Nanobody design against a bAvd-like protein

The binder, a nanobody, covers a helical surface and the adjoining N-terminal loop of a bAvd-like domain-containing protein from Candidatus Wolfebacteria. All structures and binding effects here are computed predictions, not measurements.

Target: MLQNLVIYQKTYDLLLWLYPVVNKFPKSQRFVLGQHIENKALDLLQLLIRAQAAMDKKTYLRGISIALDELRTLVRLAKDLKFMQLKQYEQAADRLNEIAKLLCGLMKRFIPEYTESAYQKQG

Starting nanobody: QVQLQESGGGLVQPGGSLRLSCAASGLTSSITAMGWFRQAPGKEREFVAMIVLWFGLTDYADSVKGRFTISRDNGKNTVYLQMDSLKPEDTAVYYCAASEDEYDFGTKPEGYASWGQGTQVTVSS

The predicted pose of the binder on its target:
Amino acid sequence: MLQNLVIYQKTYDLLLWLYPVVNKFPKSQRFVLGQHIENKALDLLQLLIRAQAAMDKKTYLRGISIALDELRTLVRLAKDLKFMQLKQYEQAADRLNEIAKLLCGLMKRFIPEYTESAYQKQG
Amino acid sequence: QVQLQESGGGLVQPGGSLRLSCAASGLTSSITAMGWFRQAPGKEREFVAMIVLWFGLTDYADSVKGRFTISRDNGKNTVYLQMDSLKPEDTAVYYCAASEDEYDFGTKPEGYASWGQGTQVTVSS
Repeated sequence: MLQNLVIYQKTYDLLLWLYPVVNKFPKSQRFVLGQHIENKALDLLQLLIRAQAAMDKKTYLRGISIALDELRTLVRLAKDLKFMQLKQYEQAADRLNEIAKLLCGLMKRFIPEYTESAYQKQG
Repeated sequence: QVQLQESGGGLVQPGGSLRLSCAASGLTSSITAMGWFRQAPGKEREFVAMIVLWFGLTDYADSVKGRFTISRDNGKNTVYLQMDSLKPEDTAVYYCAASEDEYDFGTKPEGYASWGQGTQVTVSS
């Protein structure tokens, strides 16, 4: 319950932080962009859980990478549309970058097609 | 402090099998990966196998792929190295190692913070 618990805990902590932030979006966007952000963050957590039990763990690691990139984009959009304050966006980005660093360690070791430069271009 | 205790070494004929065990005790909550290294007389310590504990992802040295299998005990901080089709060149002291690195899952000894005392494996024709 060790390194992988750390990535799980960081993802769980991201959810705890993110939900109140999204709850303060304009009401019309809470159930559109806000819901997409929440759903993508939940997907991240669920993929981590499923990867632990799966035989094909590499497929789930790839899915986690995609979900993380999508979530980054949605969070940036929320900041650009002014639904997040700059300080909130910076904290979201810091949290997502920490999760990405943990994932990068797994992917560069275990995913044959992974290139660190391609992954880092999105961060 | 993490303490590692190996067991299961011994003398075996070529083509035989052995199973090594490594039990971790102490402050084990920080361990992210465990692995096996080996050192033959006059040679440097070389990577054999490793497992990332949460995910169960494994990696092996090319020289042992298909013959050795690393696994972990469910719910415990014990790892095993099943060694099949043993060859004389597998003769070495085998060391269990534990990593606390959250970001780098490497095969170099420098990435492992804790080490066992070693167990001798001898494969003689």

Numbering is sequential along each chain, with no antibody scheme. Initially, the binder's CDR2 and CDR3 loops make the main contacts. Each variant mutates the parent, the best binder so far.

1. Problem: Are E102Y, F105D and T107Q likely to make the binder stickier toward the target? Solution: No, likely far less sticky. The parent's F105, in CDR3, rests on target G105, L106 and R109, whereas the variant cannot be placed reliably. Trading that ring for a small, charged group probably costs packing, although the other mutations may contribute.

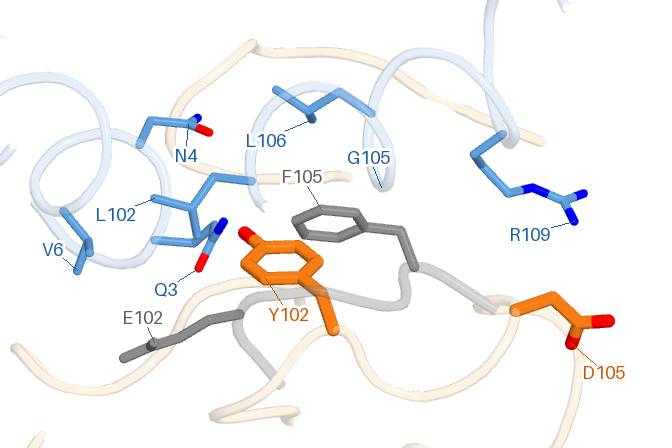
E102Y and F105D overlaid on the parent's pose, with old side chains gray, new ones orange and target residues, including V6, L106 and R109, blue. In every panel, a dashed line is a polar contact in that particular model; only those that persist from model to model count as bonds in the text.

2. Problem: Indicate whether combining S29N, D59Y and E102M raises, lowers or preserves predicted binding. Solution: It lowers it sharply, and no dependable pose emerges. Binder D59, in CDR2, forms a salt bridge with target R109 that neutral tyrosine cannot keep. That is one plausible cause, but binder E102, against target V6, changes too.

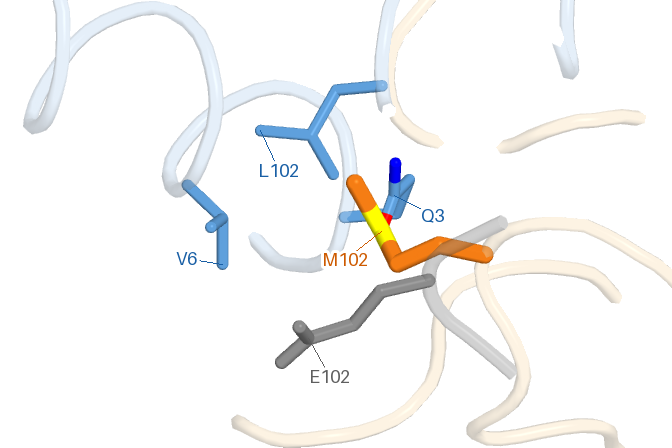
E102M overlaid on the parent's pose, near target Q3, V6 and L102.

3. Problem: Judge the T28A, F55D, E102L and T107P variant: does predicted binding climb, drop or hold steady? Solution: It drops steeply, leaving the binder's placement uncertain. The parent's F55, in CDR2, nestles among target A51, L61 and L106. Burying aspartate's charge there would be costly, which may explain part of the loss.

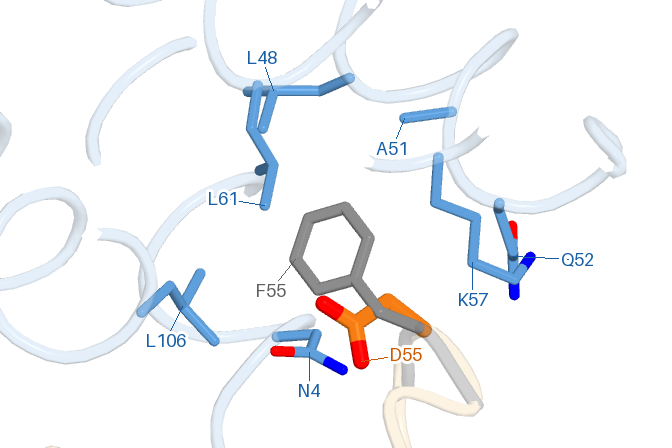
F55D overlaid on the parent's pose, near target A51, L61 and L106.

4. Problem: What would you expect T28V, T32I and F55L to do to binding strength, if anything? Solution: Probably nothing, so the parent stays. Binder L55 retains the hydrophobic contacts and the backbone hydrogen bond to target K57, suggesting that a ring is not essential here. The two mutated CDR1 residues make little or no contact. The pose shifts, and binder W54 also reaches target I7, L48 and L106, without net benefit.

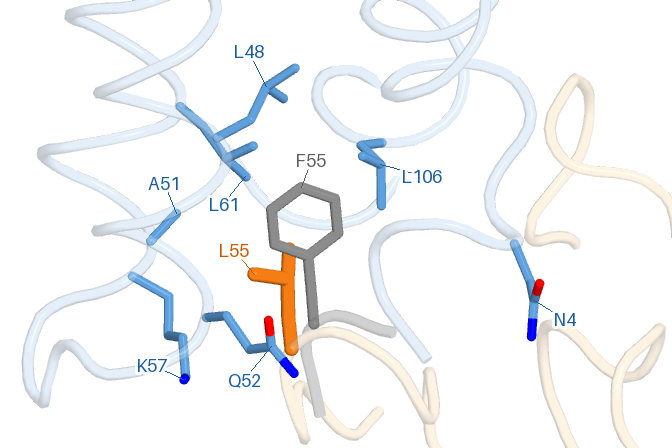
F55L with target A51, K57, L61 and L106.

5. Problem: What's W54F likely to do to binding? Solution: Likely diminish it greatly. Binder W54, in CDR2, lies against target N4, L5, Y8 and Q52, but with phenylalanine no convincing complex forms. This mutation stands alone, so an aromatic ring is apparently not enough: the site seems to need tryptophan's broader surface or its polar ring nitrogen.

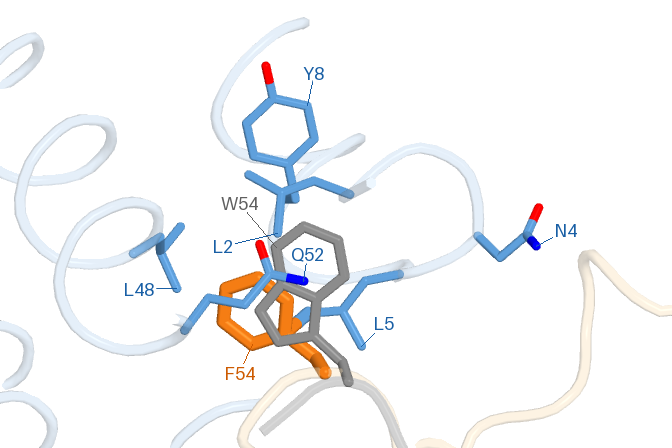
W54F with target N4, L5, Y8 and Q52.

6. Problem: Are T28V, L53I, T58Y and F105V likely to make the binder stickier? Solution: No, likely less sticky. In the parent, L53 meets target L2 and F105 covers target G105, L106 and R109. Valine may be too short to replace that ring, but with four mutations and an unresolved pose, the cause remains open.

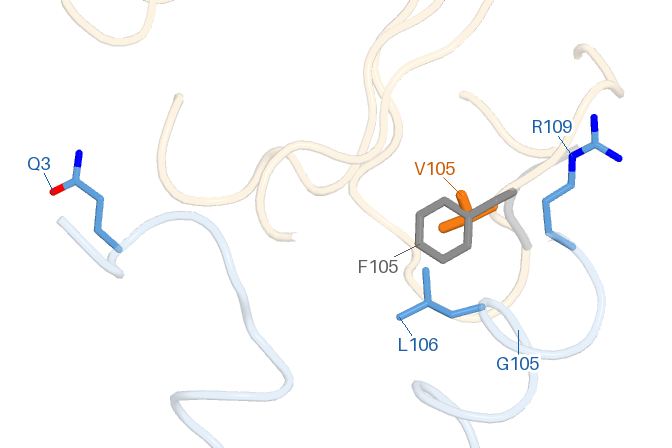
F105V with target G105, L106 and R109.

7. Problem: Indicate whether F105Y raises, lowers or preserves predicted binding. Solution: It raises it, and this variant becomes the parent. Tyrosine keeps the packing against target G105, L106 and R109, where glycine's lack of a side chain plausibly leaves room for a flat ring. A backbone hydrogen bond to target R109 also appears, though the contacts do not establish how the added hydroxyl helps.

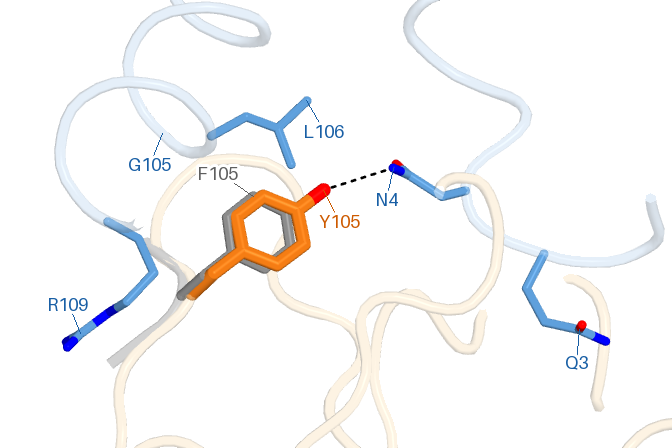
F105Y with target G105, L106 and R109.

8. Problem: Judge the V52G, L53K, G56N and D104F variant: how does predicted binding respond? Solution: It drops heavily, with no trustworthy pose. In the parent's CDR2, V52 contacts target L106 and F110, while L53 now meets target Q3. Glycine removes a hydrophobic side chain and may loosen the loop, although its effect is not isolated.

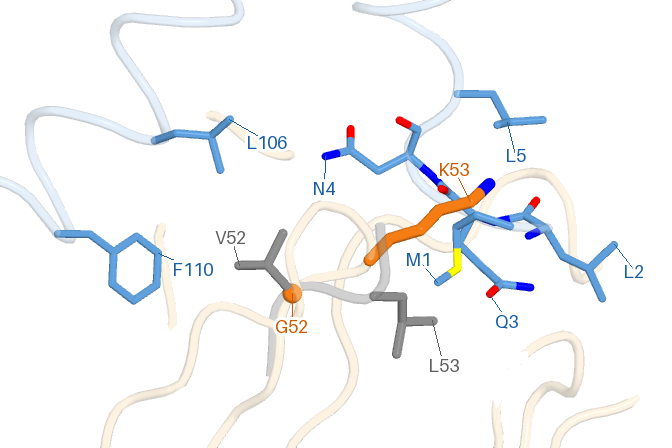
L53K and V52G overlaid on the parent's pose, near target Q3, L106 and F110.

9. Problem: What would you expect V52T, F55V, E102D and T107N to do to binding strength, if anything? Solution: Probably weaken it severely. The parent's V52 and F55 both touch target L106; the variant's contacts are uncertain. Threonine brings polarity to this oily patch and valine has less reach than phenylalanine, so either could contribute.

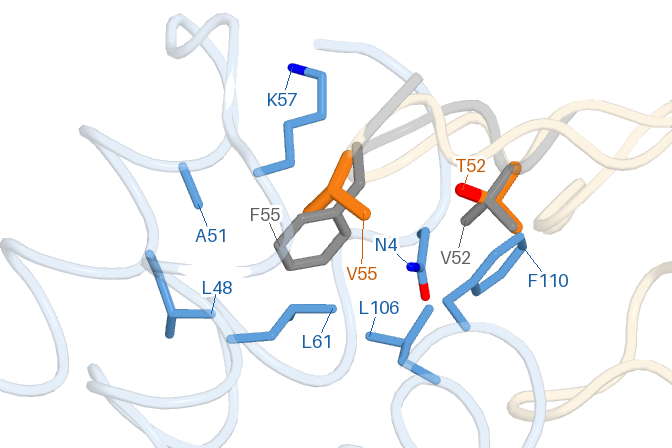
F55V and V52T overlaid on the parent's pose, near target L61, L106 and F110.

10. Problem: What are T28V, T58A, E102P and T107D likely to do to binding? Solution: Likely enhance it, and all four are carried forward. In CDR3, binder P102 keeps the contact with target V6 and adds target L102. Binder D107 forms a salt bridge with target R109, which threonine only grazes, and binder D59 gains packing there. Binder V28 and A58 make little or no contact. Nonpolar packing and charge pairing may share the credit, despite binder R72 approaching the similarly charged target K57.

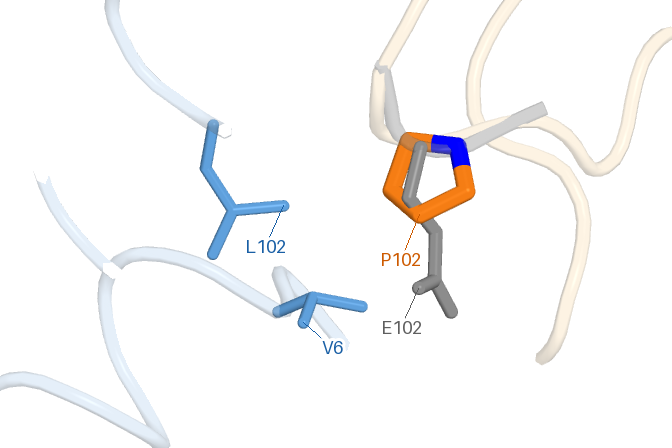
E102P with target V6 and L102.

11. Problem: Are L53P, D101N and D104E likely to make the binder stickier? Solution: Yes, likely stickier, and all three join the parent. Binder L53 has no lasting contact by this stage, whereas P53 settles against target L2, as do binder M34 and N74. Proline may shape CDR2 to accommodate the target's N-terminal loop. Binder positions 101 and 104 lack stable contacts before and after, though indirect effects are possible.

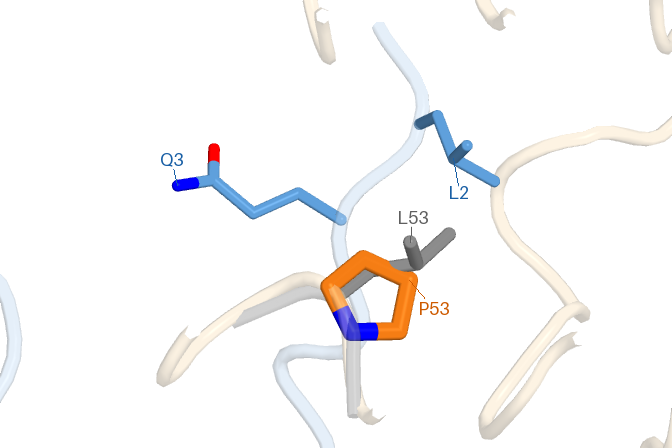
L53P with target L2 and Q3.

12. Problem: Indicate whether V28I raises, lowers or preserves predicted binding. Solution: It preserves it, and the parent is kept. Binder V28, in CDR1, brushes target M1 and L2, while the larger isoleucine sits against M1. Contact with a potentially mobile chain end may be worth little.

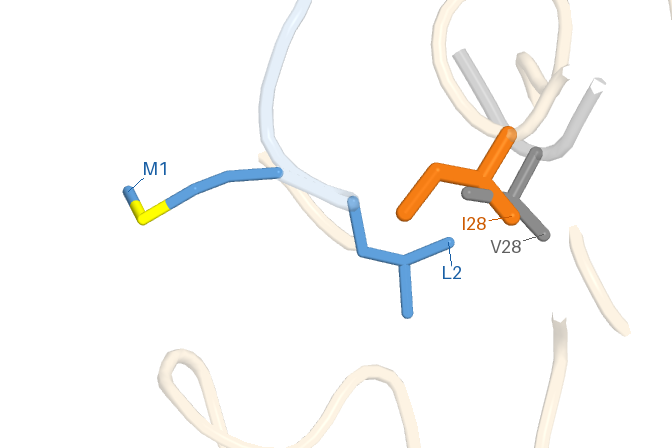
V28I with target M1 and L2.

13. Problem: Judge the V28F, P53A, L57D and D107V variant: does predicted binding climb, drop or hold steady? Solution: It drops sharply, and the pose is unresolved. The parent's L57 lies along target K57, K58 and F110, and its P53 meets target L2. Aspartate and alanine offer less nonpolar surface, while valine cannot keep the salt bridge to target R109. Any of these could matter.

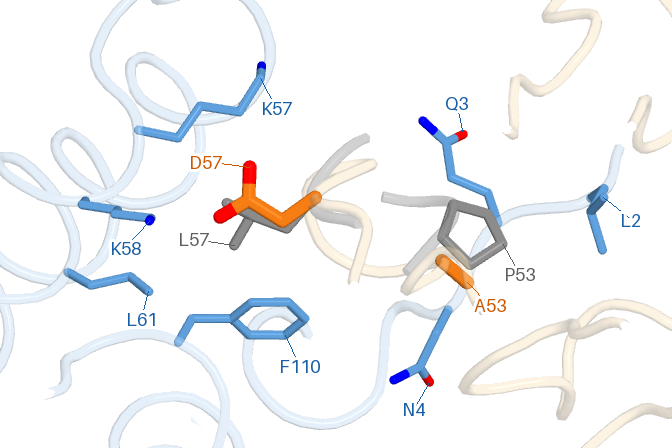
L57D and P53A overlaid on the parent's pose, near target L2, K57, K58 and F110.

14. Problem: What would you expect I31F, F55I and D107N to do to binding strength, if anything? Solution: Probably weaken it greatly, with no reliable placement. Asparagine lacks the charge that pairs with target R109. Phenylalanine may crowd target L2, where binder I31 sits, and isoleucine's early branch may fit poorly among target A51, L61 and L106. These effects cannot be separated.

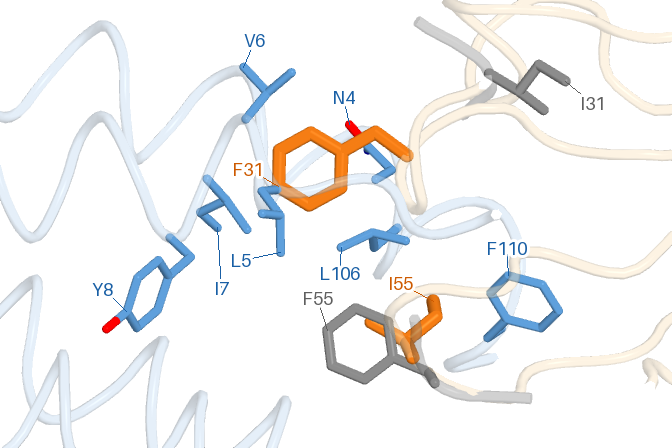
F55I and I31F overlaid on the parent's pose, with target L5, Y8, L106 and F110.

15. Problem: What are S29V, P102D, Y105F and D107F likely to do to binding? Solution: Likely diminish it greatly. Binder D102 loses target V6 and only skims target L102, while binder F107 touches target R109 without a salt bridge. Binder L57 and D59 lose packing against target K58 and R109, respectively. These losses are plausible causes, since binder V29 makes scant contact and binder F105 keeps the ring's contacts. F105 even shows the backbone hydrogen bond to target R109, so that bond does not require tyrosine.

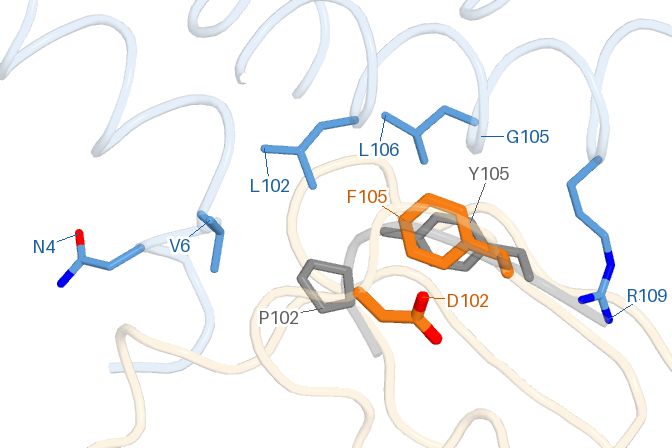
Y105F and P102D with target V6, L102, L106 and R109.

The best design is variant 11, predicted to bind far better than the start, with a confidently modelled interface. It carries T28V, L53P, T58A, D101N, E102P, D104E, F105Y and T107D.

Final nanobody: QVQLQESGGGLVQPGGSLRLSCAASGLVSSITAMGWFRQAPGKEREFVAMIVPWFGLADYADSVKGRFTISRDNGKNTVYLQMDSLKPEDTAVYYCAASENPYEYGDKPEGYASWGQGTQVTVSS

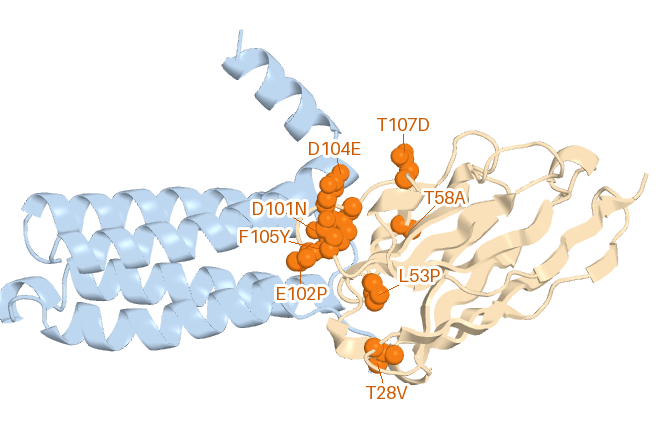
The final complex, with the target pale blue, the binder pale orange and side chains that differ from the start as orange spheres.

The predictions favor a hydrophobic CDR2: tryptophan at binder position 54 against target L5, Y8 and Q52, phenylalanine or perhaps leucine at 55, and binder M50, V52 and L57 around target F110. In CDR3 they favor tyrosine at 105 over target G105, with binder Y103 against target E98, K101 and L102.

With less certainty, because the mutations come in groups, they favor aspartates at binder 59 and 107 to pair with target R109, and prolines at binder 53 and 102 to meet nonpolar side chains. Target L2 is also held by binder I31 and M34 and by hydrogen bonds from framework N74 and N77. The predictions argue against shrinking binder W54 and, more tentatively, against putting aspartate on hydrophobic patches, using valine or isoleucine at binder 55, or removing the negative charges beside target R109.